The target was a HigA family addiction module antitoxin from Xanthomonadaceae.

Target sequence: MKRLPSAQESSSNMPTLSDHPGKRLAKLLAERNITPYRCATDMRVSKPRIYELAKCQGSVTPALALRLGLYFGDGAEEWMSAQTRYDLAIHAIELHAELKNIRPLKLSDAPNSNQGQTP

Starting nanobody, numbered sequentially along the chain: EVQLLESGGGEVQPGGSLRLSCAASGFTIPAYLSSWYRQAPGKQREWVSVINRAGTTYYAESVKGRFTISRDNAKNTLYLQMSSLRAEDTAVYYCAKVVRQGYSITEYWGQGTLVTVKP

This is the structural model for those sequences.
């Protein structure tokens, strides 16, 4: 049976899309009733940068992730993970045809079958 | 200034068709991805379709076989041909374009066009 691995692509919709981290920011601002102006002021970041990020324009850098993670209390790594997932999703869609030409390295091509024998 | 302007929405009977357009201006860099999203009343915005720079297309499972994304690079216009429309397709439809700027990836969004499929 089999399953999920080879049949998980039964829909030919290849990309698993991920939200731009700006959506996370916009949601937090709305939930906590905080304006982008106040957020930028409190974090000592330029107002345009926070307004633009909330509109999904630009990226979360490590420096900004540290400020956001401290300010909202969810940690810098949550913000970097959101940014990384988004970047990978976008590039996977853009590069889909090229990536299909890359064959995974096959360690089982070694002459030793099962294991226990390595060069 | 980058602007995206959707048009072509309206009311339609179940089983009907509509063609949405998204005119883009102010871009000096080709888009990585051009996409359609939609948001039904009271629901989260969801992805509908995307076309990458090479012209490869992807569709959400709920619209596959009924919707077709296309573009006209000479007119800088993105299209969504919708057919076999259903009540659950009622939503505000948004055009989005993803642009790479140095190390950052930025999304630009239009203001949306309403599609209503009568029950």
């Amino acid at each position: 049976m089999k399953r999920l691995p080879s049949a998980q692509e039964s829909s030919s919709n290849m990309p698993t899309l991920s939200d731009h981290p700006g959506k996370r920011l916009a949601k937090l601002l709305a939930e906590r009733n905080i304006t982008p102006y106040r957020c930028a002021t409190d974090m000592r970041v330029s107002k345009p940068r926070i307004y633009e990020l909330a509109k999904c324009q630009g990226s979360v850098t490590p420096a900004l992730a540290l400020r956001l993670g401290l300010y909202f209390g969810d940690g810098a790594e949550e913000w970097m993970s959101a940014q990384t997932r988004y970047d990978l999703a976008i590039h996977a869609i853009e590069l889909h045809a090229e990536l299909k030409n890359i064959r995974p390295l096959k360690l089982s091509d070694a002459p030793n079958s099962n294991q226990g024998q390595t060069p | 200034e980058v602007q995206l302007l959707e048009s072509g929405g309206g009311e339609v009977q179940p089983g009907g068709s509509l063609r949405l357009s998204c005119a883009a201006s102010g871009f000096t860099i080709p888009a990585y991805l051009s996409s359609w999203y939609r948001q039904a009343p009271g629901k989260q915005r969801e992805w509908v379709s995307v076309i990458n720079r090479a012209g490869t297309t992807y569709y959400a499972e709920s619209v596959k076989g009924r919707f077709t994304i296309s573009r006209d690079n000479a007119k800088n216009t993105l299209y969504l041909q919708m057919s076999s429309l259903r009540a659950e397709d009622t939503a505000v439809y948004y055009c989005a374009k993803v642009v790479r700027q140095g190390y950052s990836i930025t999304e630009y969004w239009g203001q949306g066009t309403l599609v209503t499929v009568k029950p």

All structures and binding effects here came from computation, not from experiment.

## Tyr58 to Ser, Thr106 to Val

In the starting binder, Tyr58 of CDR2 lay against the target's Met14, Ile93 and His96 and hydrogen-bonded to that histidine. Thr106 of CDR3 touched target Gln57 and bonded to the backbone of Gly58. Changing Tyr58 to Ser and Thr106 to Val was expected to reduce affinity. The mutant could not be placed reliably on the target. Losing either the aromatic ring or the threonine hydroxyl may have been responsible.

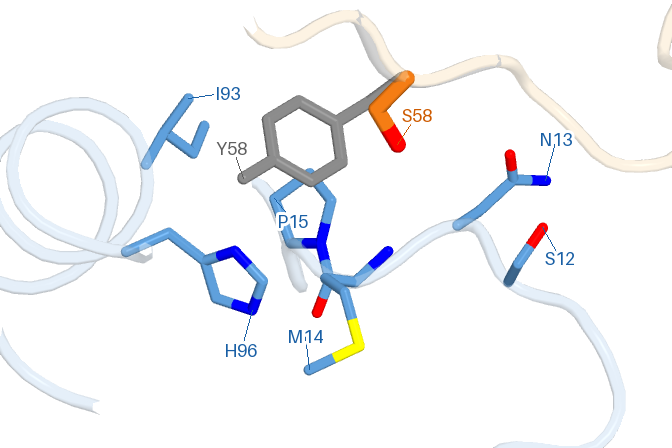
Tyr58 to Ser, with the mutant overlaid on the earlier pose, showing the old side chain in gray, the new one in orange and target residues including Met14, Ile93 and His96 in blue. In every panel, a dashed line is a polar contact in that particular model; the text follows the consensus of the predictions, so the two can differ.

## Leu33 to Met, Tyr58 to Asp

Leu33, in CDR1, rested on Ile90, Ile93 and Glu94 of a target helix, while Tyr58 covered target Met14, Ile93 and His96. With Leu33 to Met and Tyr58 to Asp, the nanobody was expected to be a far weaker binder. No dependable complex emerged. A short, charged aspartate probably suited this largely nonpolar patch poorly, though the methionine may also have contributed.

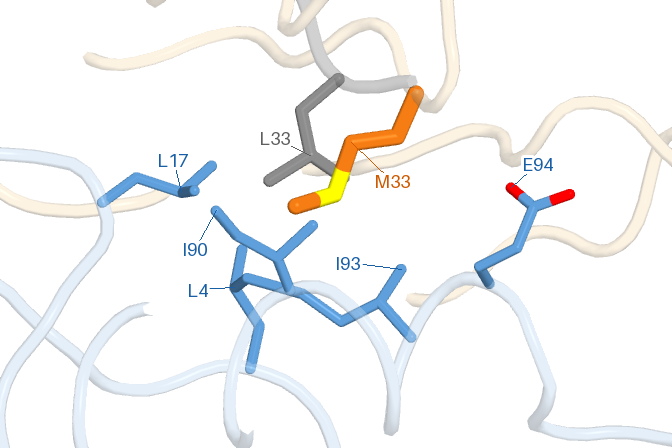
Leu33 to Met beside target Ile90, Ile93 and Glu94.

## Tyr32 to Ile, Glu107 to Ile

Tyr32 of CDR1 contacted target Ile90, His91 and Glu94. Glu107 of CDR3 lay against target His20 and Tyr86, hydrogen-bonded to the latter, and made a backbone-to-backbone bond with Cys56. Together, Tyr32 to Ile and Glu107 to Ile were expected to reduce affinity. The binding geometry was uncertain, and the effects of the two mutations could not be separated.

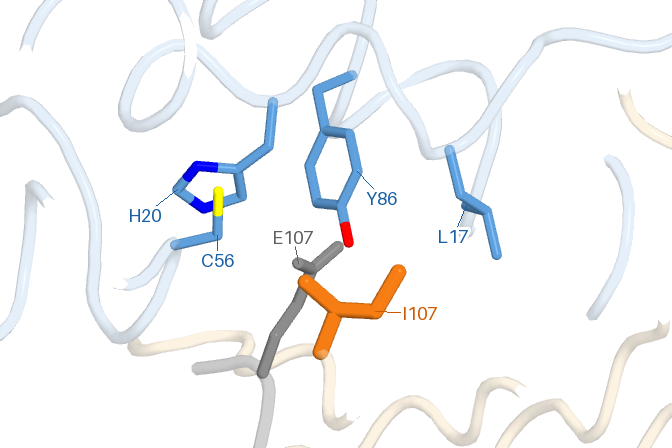
Glu107 to Ile with target Leu17, His20, Cys56 and Tyr86.

## Thr106 to Asn

The binder's Thr106 sat along a target loop, touching Gln57 and hydrogen-bonding to the Gly58 backbone. Thr106 to Asn was expected to enhance affinity, and this mutant replaced the start as the running best. Asparagine kept both interactions, while neighboring Ile105 lost its backbone bond to target Ser59. The amide may have fitted the loop better, but the contacts alone did not explain the gain.

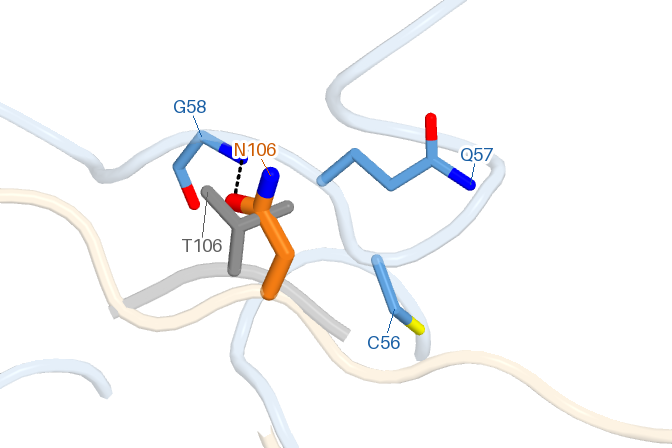
Thr106 to Asn next to target Cys56, Gln57 and Gly58.

## Glu107 to Asn

In the new running best, Glu107 leaned on target His20 and paired its backbone with that of Cys56. A large reduction in affinity was expected from Glu107 to Asn. The mutant had no trustworthy modelled pose. Since asparagine can make the same backbone bond, the likelier problem was its side chain, which is shorter and offers little nonpolar surface for packing.

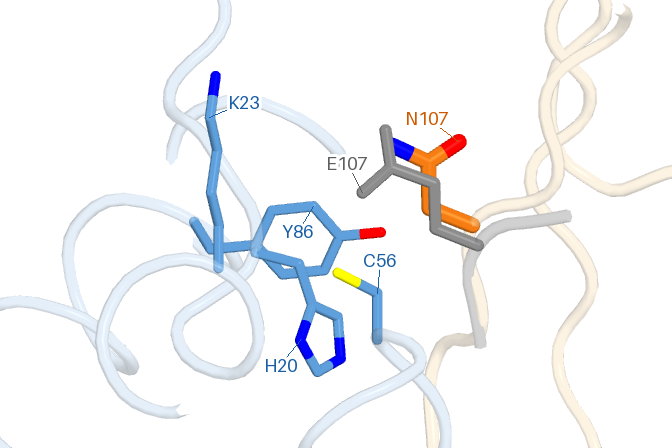
Glu107 to Asn among target His20, Lys23, Cys56 and Tyr86.

## Asn52 to Asp, Ser104 to Thr

Asn52 of CDR2 hydrogen-bonded to the backbone of target Ile93 and Glu94, and Ser104 of CDR3 touched target Gly58. The mutant carrying Asn52 to Asp and Ser104 to Thr was expected to be a weaker binder. Thr104 still touched Gly58, but Asp52 merely rested against Ile93. Nearby, binder Arg53 lost its backbone bond to Glu94, and binder Tyr58 lost hold of target His96. Aspartate cannot donate hydrogen bonds to backbone carbonyls, making it the likelier cause, although it was not tested alone.

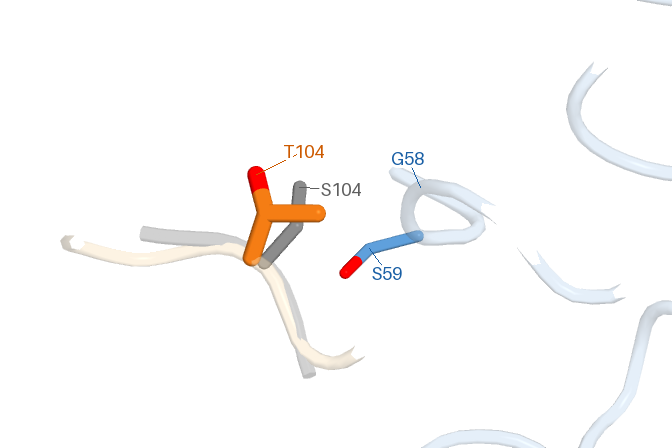
Ser104 to Thr beside target Gly58 and Ser59.

## Tyr108 to Lys

Tyr108, at the end of CDR3, lay against target Gln57. Changing Tyr108 to Lys was expected to reduce affinity sharply. The prediction gave no reliable arrangement of the two proteins. A flat ring can cover a glutamine side chain in a way that a flexible, charged lysine probably could not.

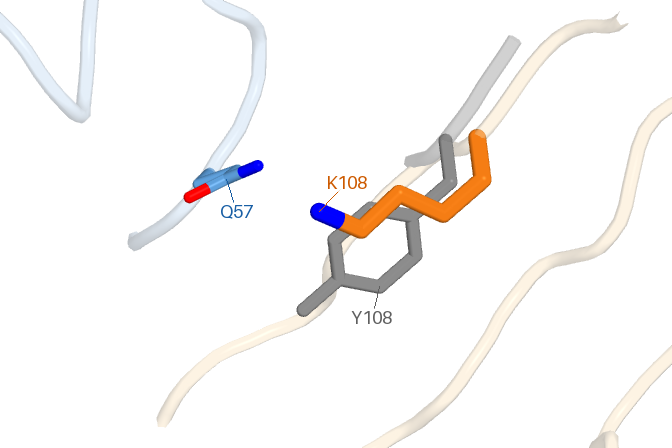
Tyr108 to Lys with target Gln57.

## Tyr58 to Gln

In the running best, Tyr58 spanned target Met14, Pro15, Ile93 and His96, with a hydrogen bond to the histidine. Tyr58 to Gln was expected to give a weaker binder. Glutamine made no persistent contact with the target, despite being able to form hydrogen bonds. In line with the serine and aspartate mutants, this suggested that the site needed the ring's broad surface.

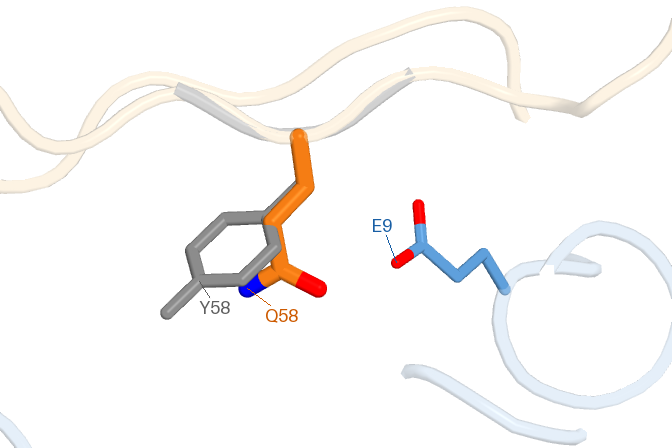
Tyr58 to Gln, with the old binder overlaid on the new pose and target Glu9 drawn.

## Glu107 to Met

Glu107 to Met replaced the CDR3 residue that touched target His20 and bonded to the Cys56 backbone. The mutation was expected to reduce affinity. Methionine kept the backbone bond and met target Tyr86 instead of His20, but the binder shifted. Its Trp47 reached target Thr16 and its Ile105 reached His91, while Ile105 lost a backbone bond to His20 and Arg53 lost its packing and backbone bond with target Glu94. Accommodating the long side chain may have cost more than the new contacts returned.

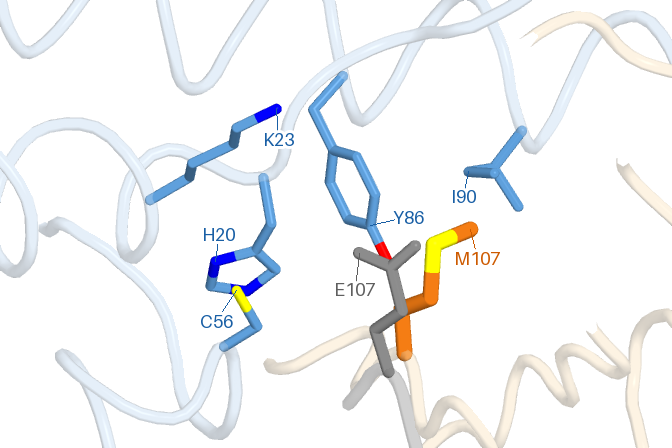
Glu107 to Met near target His20, Cys56, Tyr86 and Ile90.

## Arg53 to Lys

Arg53 of CDR2 held target Glu94 through packing, a backbone hydrogen bond and a salt bridge. With Arg53 to Lys, a weaker binder was expected. Lysine preserved the packing and backbone bond but not the salt bridge, and binder Tyr32 gained contact with target Ile90. Positive charge alone seemed insufficient, perhaps because pairing with the glutamate required arginine's reach and planar head group.

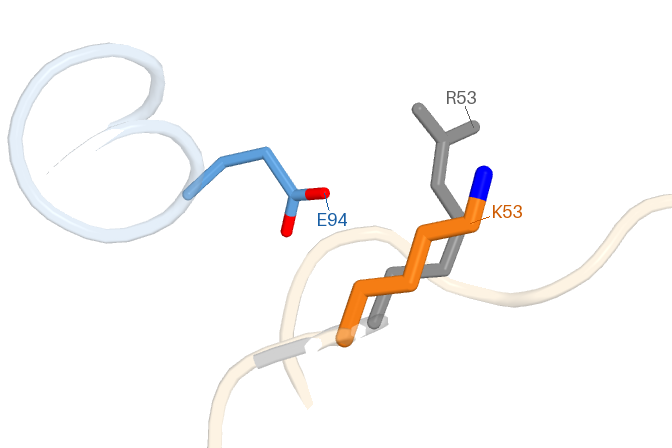
Arg53 to Lys with target Glu94.

## Leu33 to Ile

The binder's Leu33 sat on target Ile90 and Ile93. Leu33 to Ile was expected to leave affinity about the same, and it was not carried forward. Isoleucine touched the same residues, suggesting that this hydrophobic patch tolerated different branching in a side chain of equal size.

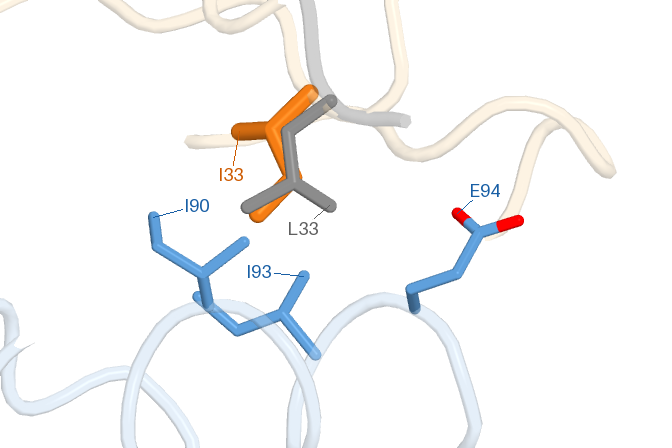
Leu33 to Ile beside target Ile90, Ile93 and Glu94.

## Glu107 to Leu

Glu107 to Leu again altered the binder's contact with target His20 and the Cys56 backbone. Little change in affinity was expected, so the running best kept its glutamate. Leucine retained both interactions and added packing against target Tyr86. The backbone bond of binder Ile105 moved from His20 to Tyr86, while Trp47 and Arg53 lost packing against target Met14 and Glu94, respectively. The negative charge thus appeared dispensable, and the contrast with asparagine and methionine pointed to shape and packing.

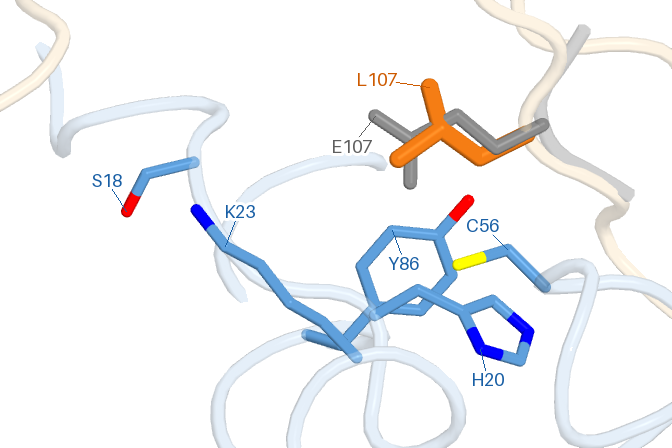
Glu107 to Leu among target His20, Lys23, Cys56 and Tyr86.

## Val50 to Asn, Ile105 to Met

Val50 of CDR2 touched target Ile93. Ile105 of CDR3 lay on target Tyr86 and Ile90, with its backbone bonded to His20. Combining Val50 to Asn with Ile105 to Met was expected to leave affinity essentially unchanged, and neither was kept. Asn50 only grazed target Met14, Pro15 and Ile93, while Met105 held on to His20 and Ile90 but left Tyr86. Other contacts came and went, including the loss of binder Tyr58's bond to target His96. The mutations may have been individually neutral or may have offset each other.

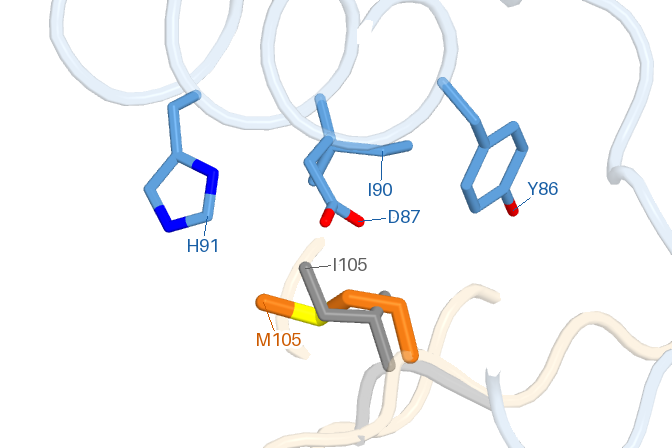
Ile105 to Met with target Tyr86, Asp87, Ile90 and His91.

## Ser104 to Ala, Tyr108 to Gln

In CDR3, Ser104 and Tyr108 met the target loop at Gly58 and Gln57, respectively. Ser104 to Ala together with Tyr108 to Gln was expected to make a much weaker binder. Alanine stayed against Gly58 and binder Tyr32 picked up target Ile90, but Gln108 hardly reached Gln57. Given the earlier lysine mutant, loss of the ring was the more plausible cause, though a cost from the alanine could not be excluded.

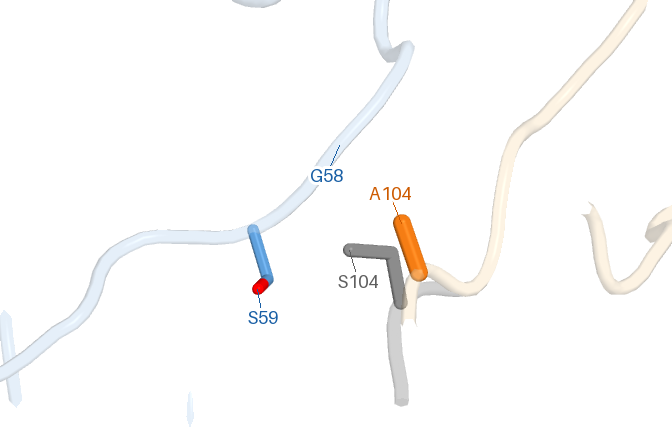
Ser104 to Ala next to target Gly58 and Ser59.

## Tyr32 to Leu, Tyr58 to Phe

The binder's Tyr32 touched target His91 and Glu94, and its Tyr58 covered Met14, Pro15, Ile93 and His96, hydrogen-bonding to the last. Tyr32 to Leu and Tyr58 to Phe were jointly expected to enhance affinity, and both entered the running best. Leu32 touched only Glu94, while Phe58 lay on Ile93 and His96 without the hydrogen bond. These sparser contacts did not explain the gain, and neither mutation could be credited alone. The result did suggest that the ring at position 58 mattered more than its hydroxyl.

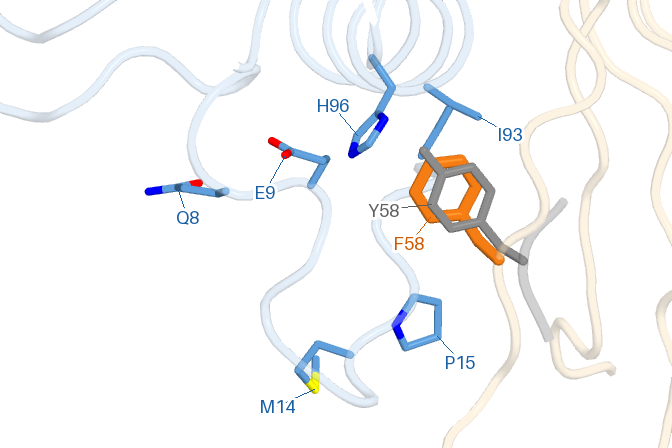
Tyr58 to Phe near target Met14, Pro15, Ile93 and His96.

## Ile105 to Asn

Binder Ile105 rested against target Tyr86 and Ile90 and bonded to His20 through its backbone. The Ile105 to Asn mutant was expected to be a stronger binder and became the running best. Asparagine gave up Ile90, kept the His20 and Tyr86 interactions, and added hydrogen bonds to target Asp87 and His91. Binder Arg100 also came to rest on His91. The amide probably satisfied polar groups on this helix that neither isoleucine nor methionine could engage.

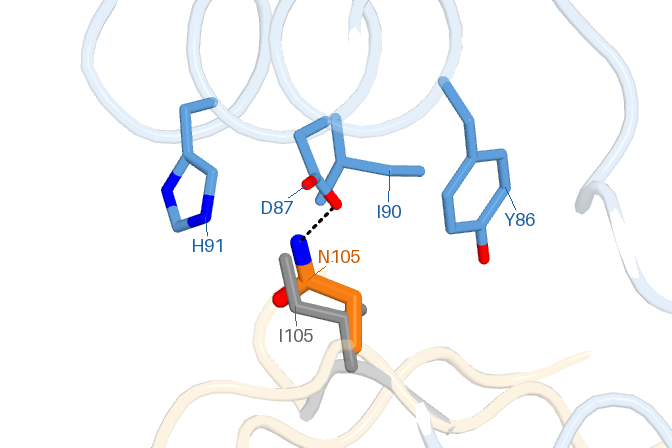
Ile105 to Asn with target Tyr86, Asp87, Ile90 and His91.

## The final design and what the predictions favored

The best design overall carried Tyr32 to Leu, Tyr58 to Phe, Ile105 to Asn and Thr106 to Asn. It was expected to be a far stronger binder than the start.

Final sequence: EVQLLESGGGEVQPGGSLRLSCAASGFTIPALLSSWYRQAPGKQREWVSVINRAGTTFYAESVKGRFTISRDNAKNTLYLQMSSLRAEDTAVYYCAKVVRQGYSNNEYWGQGTLVTVKP

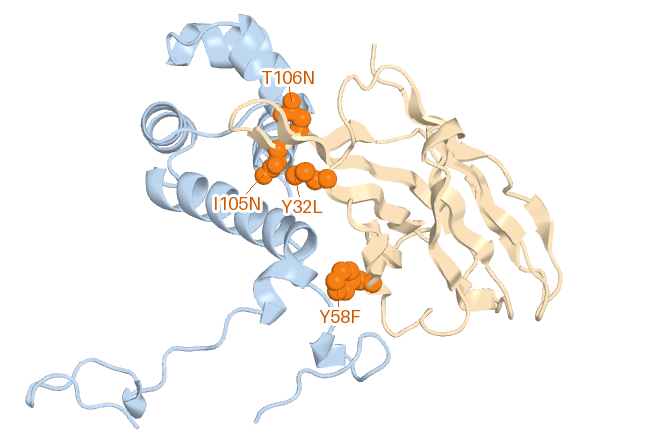
The final complex, with the target in pale blue, the binder in pale orange and side chains that differ from the start as orange spheres.

The predictions favored nonpolar cover over the target's Ile90 and Ile93, with leucine or isoleucine at binder position 33 and an aromatic ring at 58 extending to target His96. Binder Val50 and Val98 joined this patch, and framework Trp47 covered target Met14, Pro15 and Leu17, although positions 47 and 98 were never varied. Around target Glu94, the preferred binder residues were a hydrogen-bond donor, Asn52, and a salt-bridging Arg53.

In CDR3, the predictions favored asparagine at 105 for target Asp87 and His91, asparagine at 106 for the Gln57 and Gly58 loop, and tyrosine at 108 against Gln57. Position 107, backbone-paired with target Cys56, accepted glutamate or leucine. The changes to avoid were small or flexible polar residues in place of the rings at 58 and 108, lysine at 53, asparagine or methionine at 107, and probably aspartate at 52.